Interviewer: A tyrosine in one of the target's loops lies against several binder side chains at once. The target is a CYTH domain-containing protein from an Erysipelotrichia bacterium: MKQQLELEFKTLVSKEQFDKITELYHPLLFLKQHNYYYKSSTSHQSFRIRVKDEKKIFTLKKRNADQILEYEKDFAGFFYDDIEIQNILNKFNLFPPFHLQGELITYRAIVEDDRAELCFDINCYNNLIDYEIEYEMKKDHDGLSVFKAILSKVGIKYVPSYGSKHKRCVTTKK

The starting design is a 72-residue minibinder: MKLTLEEKQILATQHVNEFADDDLQSRFDALKIVFKSFGVTSDEEKEAIAKIAADYLKIKDYDELLEMALAL

Structure prediction before any mutation:
Amino acid sequence: MKQQLELEFKTLVSKEQFDKITELYHPLLFLKQHNYYYKSSTSHQSFRIRVKDEKKIFTLKKRNADQILEYEKDFAGFFYDDIEIQNILNKFNLFPPFHLQGELITYRAIVEDDRAELCFDINCYNNLIDYEIEYEMKKDHDGLSVFKAILSKVGIKYVPSYGSKHKRCVTTKK
Amino acid sequence: MKLTLEEKQILATQHVNEFADDDLQSRFDALKIVFKSFGVTSDEEKEAIAKIAADYLKIKDYDELLEMALAL
Repeated sequence: MKQQLELEFKTLVSKEQFDKITELYHPLLFLKQHNYYYKSSTSHQSFRIRVKDEKKIFTLKKRNADQILEYEKDFAGFFYDDIEIQNILNKFNLFPPFHLQGELITYRAIVEDDRAELCFDINCYNNLIDYEIEYEMKKDHDGLSVFKAILSKVGIKYVPSYGSKHKRCVTTKK
Repeated sequence: MKLTLEEKQILATQHVNEFADDDLQSRFDALKIVFKSFGVTSDEEKEAIAKIAADYLKIKDYDELLEMALAL
């Protein structure tokens, strides 16, 4: 498994702003991603189970002193019954019982080219909805300038969103 | 690497916010990964990046974090 820093820029927008930029780009299909964030009682390390298009996907991101490691596996049934997932969890001292930290549904549409994916996200968690635009780079370029230019076409001022969807989901109550 | 300083600052803040625990060594280790990944070697860039991340995350011991970053 190779690990790289995520090269993405993102901003939270109002519903009105989200509607304006989606009118401009006309993304064809919003697909549902249902995220479940877990932690073990034996560690502060979290992991995610994502249900997307009837697939279940385990994801664990772990930093050591020198790099970020990402483990990802498609599975069926309960995640701890998958021997590869069990081996990963055991390697990082993540043992049952597991606790659901939070649950987040994202409806995502993507418009892309050879350099980047422009993601249009509707995030639903804790009886809240937020709207998010992401520019995920595929190739090295001045992506922030491109992203700012895209947003400016509909009068959106870029305001960096440093927090992950996971962090917002588990820290925000309403 | 075509990333601007502003881009490095934003990506570093995202990374530290996502991967660092609430202790000085963990925050330093997260910044170290960013500096390696983006080829950050000058003290001016290191300071600019560490300062924005510390400000956003309201890190209490940011002076010590900056000292560690500049010593790399």

What can we know about this pair?

Designer: Every structure and outcome here is a computational estimate, and nothing has been measured. That tyrosine is the target's Tyr162. Replacements are in the binder, and the residues they touch are the target's. Each design is compared with the incumbent, the best so far.

Interviewer: Take glutamate 7 to phenylalanine with glutamine 14 to tyrosine.

Designer: The glutamate touches Phe9 and Asp142 and hydrogen-bonds to the backbone of Gly143 and Leu144. The glutamine bonds to Glu8's backbone and touches Tyr162. Predicted affinity decreases sharply, with no reliable pose. Aromatic rings probably cannot reproduce those bonds.

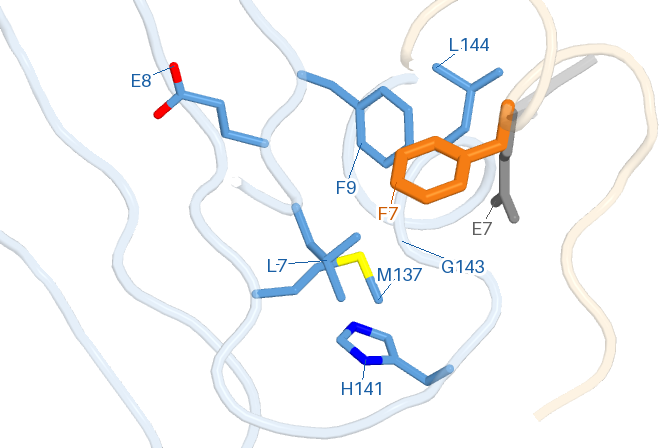
Glutamate 7 to phenylalanine, overlaid near Phe9, Gly143 and Leu144, with the old side chain gray, the new orange and target residues blue. Dashes in these pictures mark polar contacts in a single prediction; the text counts only contacts that most of the models share.

Interviewer: Glutamate 18 to serine?

Designer: The glutamate hydrogen-bonds to Ser164. This replacement alone is predicted to destabilize the complex greatly, leaving its arrangement uncertain. Serine may be too short to reach.

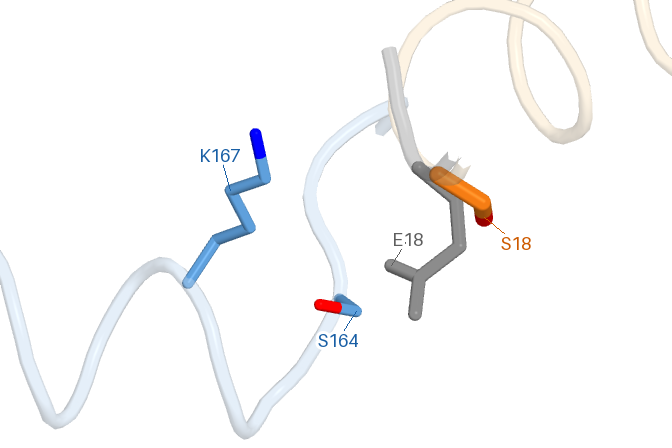
Glutamate 18 to serine, overlaid near Ser164 and Lys167.

Interviewer: What about methionine 1 to glycine, isoleucine 10 to phenylalanine and isoleucine 33 to lysine?

Designer: The methionine touches Asp140. Isoleucine 10 nestles among Phe9, Leu144, Tyr158 and Tyr162, while isoleucine 33 meets Arg63, Asp66 and Gln67. The predicted effect is strongly negative, without a dependable pose. A ring might crowd that hydrophobic cluster, but any of the three could be responsible.

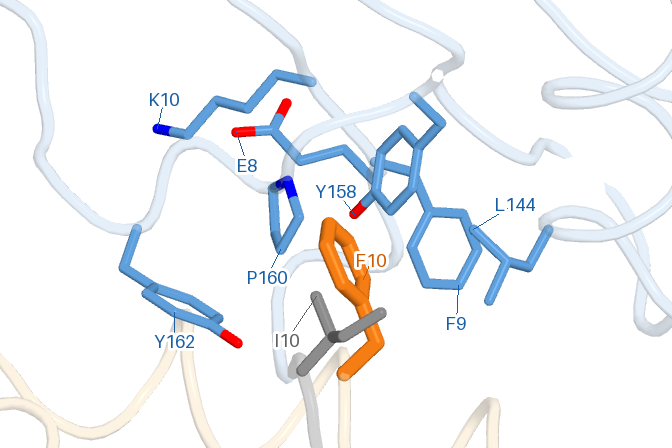
Isoleucine 10 to phenylalanine, overlaid among Phe9, Leu144, Tyr158 and Tyr162.

Interviewer: Alanine 30 to serine, glycine 39 to asparagine and methionine 68 to lysine?

Designer: The alanine grazes Arg63, and the others make no lasting contact. The set is predicted to be harmless but no improvement, so the incumbent stays. Contacts remain similar, as one might expect of peripheral positions.

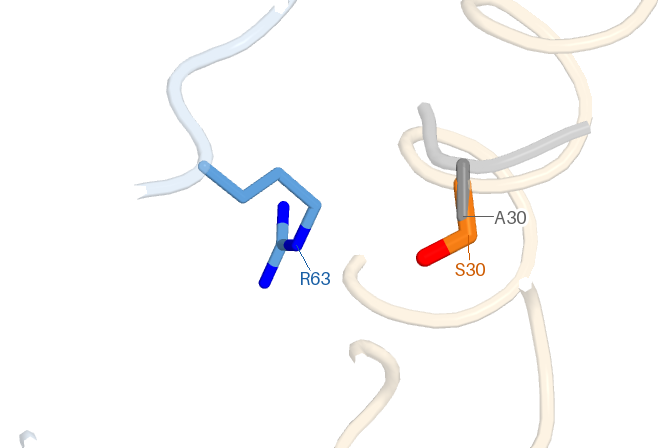
Alanine 30 to serine beside Arg63.

Interviewer: Glutamate 7 to glutamine, threonine 13 to isoleucine and glutamine 25 to glutamate?

Designer: The glutamate makes its backbone bonds despite Asp142's like charge, the threonine rests on Tyr162, and the glutamine is off the interface. The design is predicted to diminish binding. Isoleucine still touches Tyr162, while the new glutamine bonds to Asp142 instead of the backbone. Those backbone bonds may be worth more than relieving the repulsion.

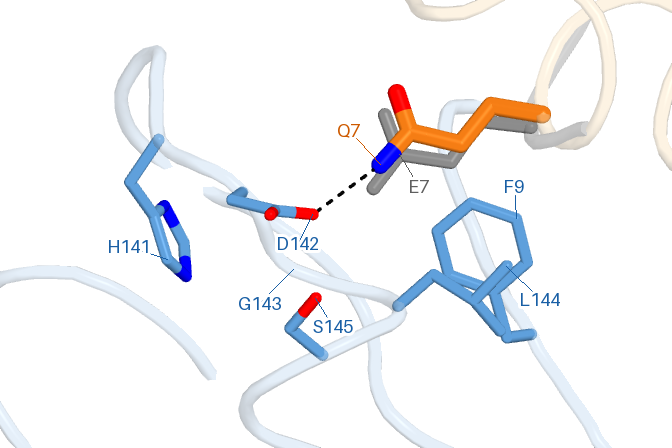
Glutamate 7 to glutamine near Asp142, Gly143 and Leu144.

Interviewer: Glutamate 18 to threonine with isoleucine 33 to tyrosine?

Designer: These residues contact Ser164 and the Arg63–Gln67 stretch, respectively. The pair is predicted to be very harmful, and no convincing pose emerges. Threonine is short, like serine, though tyrosine's bulk could also matter.

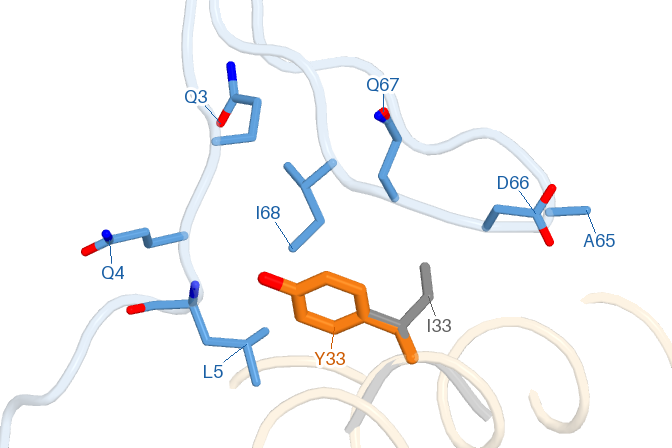
Isoleucine 33 to tyrosine, overlaid near Asp66, Gln67 and Ile68.

Interviewer: And isoleucine 52 to alanine?

Designer: The isoleucine only brushes Tyr162. Predicted affinity decreases steeply, and the binder's placement becomes uncertain. So slight a contact doesn't explain that.

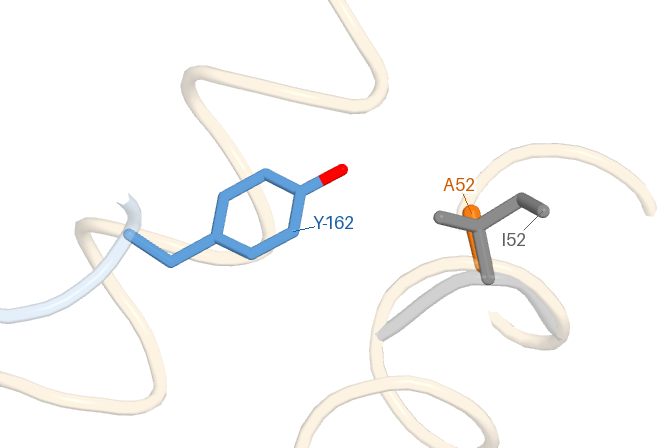
Isoleucine 52 to alanine, overlaid near Tyr162.

Interviewer: Lysine 2 to glutamine with asparagine 17 to glutamine?

Designer: The lysine skims Asp140 and His141. The asparagine bonds to Tyr162's backbone and, through its own backbone, to Lys167. Together they are predicted to diminish binding severely, with no trustworthy pose. An extra carbon could misplace the amide at 17, although the lost lysine charge may contribute.

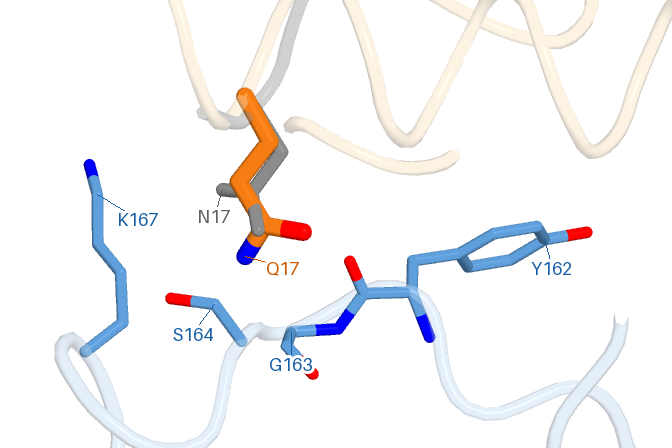
Asparagine 17 to glutamine, overlaid near Tyr162 and Lys167.

Interviewer: Consider glutamate 7 to arginine, leucine 11 to phenylalanine and serine 37 to proline.

Designer: The glutamate holds the Gly143–Leu144 backbone, the leucine lies against Leu7 and Phe9, and the serine touches Leu5. The predicted effect is heavily negative, with the pose unresolved. Arginine's side chain cannot accept those backbone bonds, the ring might crowd its neighbors, and proline may distort the helix.

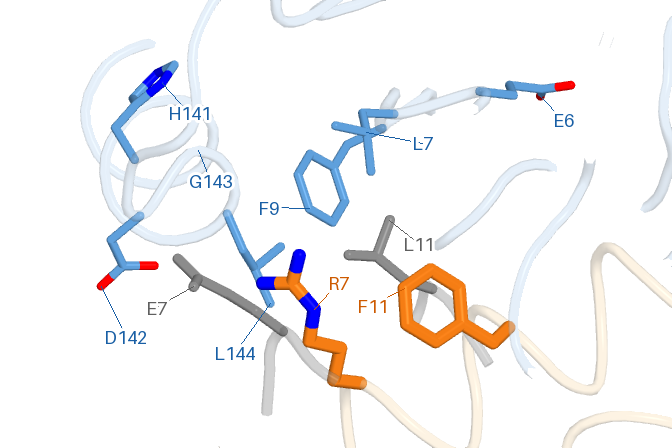
Glutamate 7 to arginine and leucine 11 to phenylalanine near Leu7, Phe9 and Asp142.

Interviewer: Glutamate 6 to arginine with serine 26 to proline?

Designer: The glutamate touches Leu144 and forms a salt bridge with Lys148, and the serine bonds to Arg63. They are predicted to destabilize the complex badly, yielding no credible pose. Arginine would face a like charge, and proline removes a hydroxyl, so either is a plausible cause.

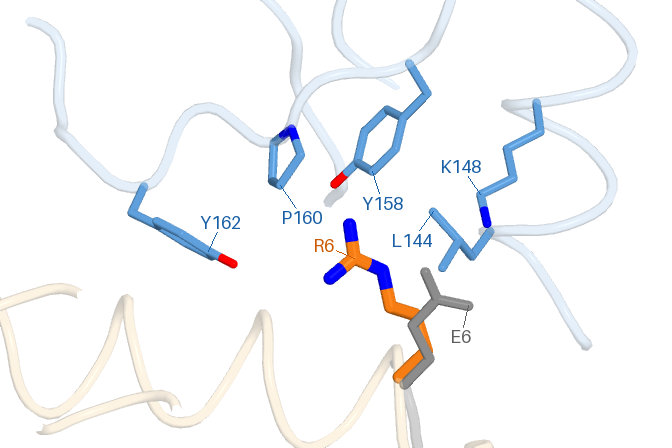
Glutamate 6 to arginine, overlaid near Leu144 and Lys148.

Interviewer: Histidine 15 to phenylalanine with arginine 27 to tyrosine?

Designer: The histidine sits against Leu5 and Ile68, while the arginine has no regular partner. The pair is predicted to boost binding and joins the incumbent. Phenylalanine keeps both contacts and, in this model, reaches Arg63. A nonpolar ring probably suits those aliphatic neighbors, though the tyrosine, still off the interface, could help indirectly.

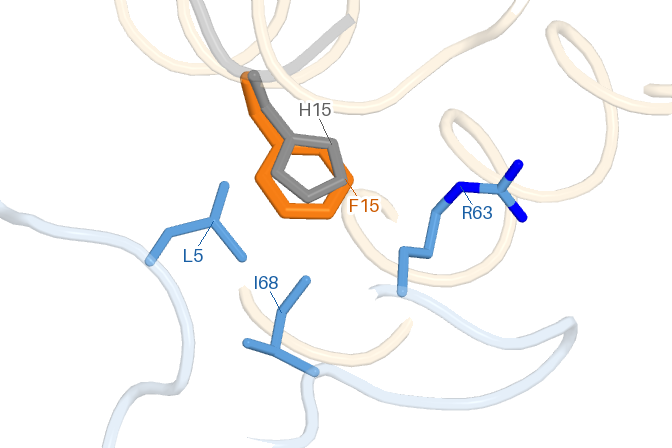
Histidine 15 to phenylalanine among Leu5, Arg63 and Ile68.

Interviewer: Alanine 69 to valine?

Designer: The alanine, in the binder's fourth helix, has no persistent target contact. Predicted affinity increases, so valine is kept. It gains no contact, and the binder's Lys32 loses a salt bridge with the target's Asp66. The interface doesn't account for this gain.

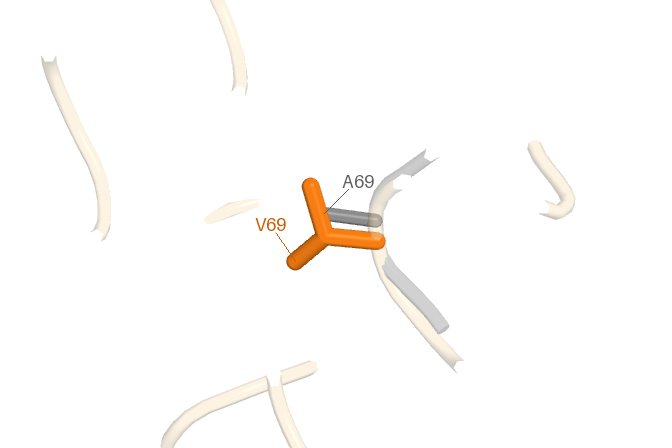
Alanine 69 to valine, with no target residue close enough to draw.

Interviewer: Aspartate 21 to glutamate with alanine 30 to serine?

Designer: Both barely reach Arg63. The predicted effect is markedly negative, and the pose is doubtful. This serine appeared tolerable earlier, which casts suspicion on the loop glutamate, but the background differs and the contacts explain little.

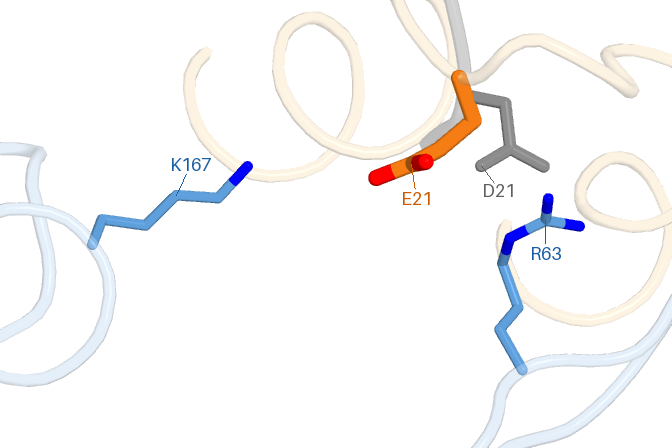
Aspartate 21 to glutamate, overlaid near Arg63 and Lys167.

Interviewer: Threonine 13 to isoleucine with aspartate 29 to glutamate?

Designer: The threonine touches Tyr162 and the aspartate Ala65. This design is predicted to be very harmful, with no settled pose. Both designs containing this isoleucine fare worse, but neither isolates it.

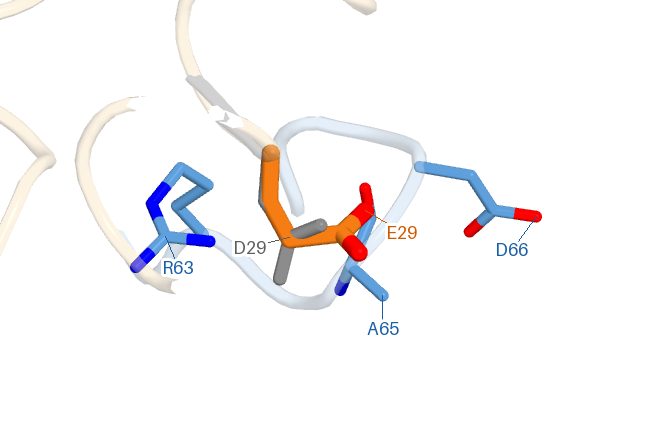
Aspartate 29 to glutamate, overlaid near Ala65 and Asp66.

Interviewer: Lysine 2 to alanine with phenylalanine 15 to valine?

Designer: The lysine now makes a backbone hydrogen bond with Asp140, and the ring covers Leu5 and Ile68. Predicted affinity decreases drastically, without a reliable pose. Valine may be too small to span that patch, though losing lysine could matter too.

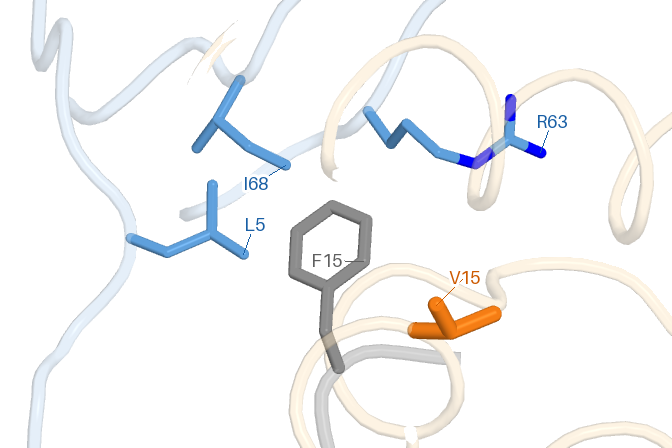
Phenylalanine 15 to valine, overlaid near Leu5 and Ile68.

Interviewer: Threonine 4 to lysine, glycine 39 to asparagine and isoleucine 52 to alanine?

Designer: The threonine grazes Asp142, the glycine has no steady partner, and the isoleucine brushes Tyr162. The set is predicted to be helpful and becomes the incumbent. Lysine forms a salt bridge with Asp142, while the other two stay off the interface. The binder's Met1 gains contact with Met137, and its Gln14 with Lys10. Charge pairing is a plausible but unisolated cause. Alanine 52 fared badly alone, so its effect seems to depend on context.

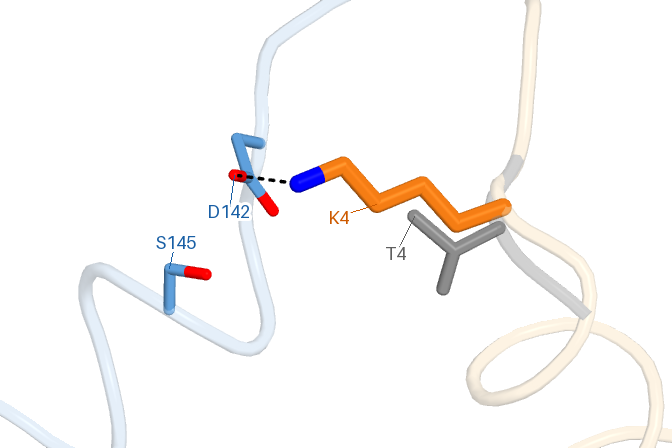
Threonine 4 to lysine near Asp142 and Ser145.

Interviewer: Which design comes out best overall?

Designer: This one, with far higher predicted affinity than the start and a confidently modelled interface: MKLKLEEKQILATQFVNEFADDDLQSYFDALKIVFKSFNVTSDEEKEAIAKAAADYLKIKDYDELLEMVLAL

It carries Lys4, Phe15, Tyr27, Asn39, Ala52 and Val69.

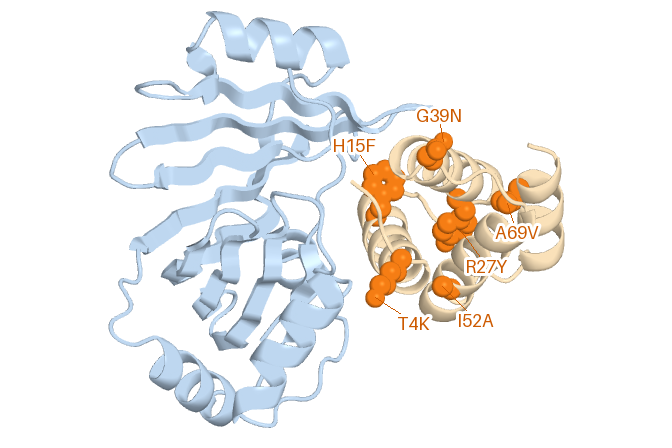
The final complex, target pale blue and binder pale orange, with side chains that differ from the start as orange spheres.

Interviewer: What does this target want from a binder?

Designer: The predictions favor a first helix combining nonpolar packing with well-placed polar groups. The binder's Ile10 and Leu11 cover the target's Phe9, its Phe15 covers Leu5 and Ile68, and its Phe19 lies against Lys61, Arg63 and Ile68.

Among polar binder positions, they favor glutamate at 6 for Lys148, at 7 for the Gly143–Leu144 backbone and at 18 for Ser164. They also favor glutamine at 14 and asparagine at 17 for backbone bonds, and lysine at 4 opposite Asp142. On the second helix, Ser26 and Ile33 meet the target's Arg63.

The clearest thing to avoid is shortening the binder's Glu18. On evidence from combined replacements, the predictions also disfavor replacing Glu7, reversing the charge at 6, shrinking Phe15, adding rings at 10 or 11, and putting proline in the second helix.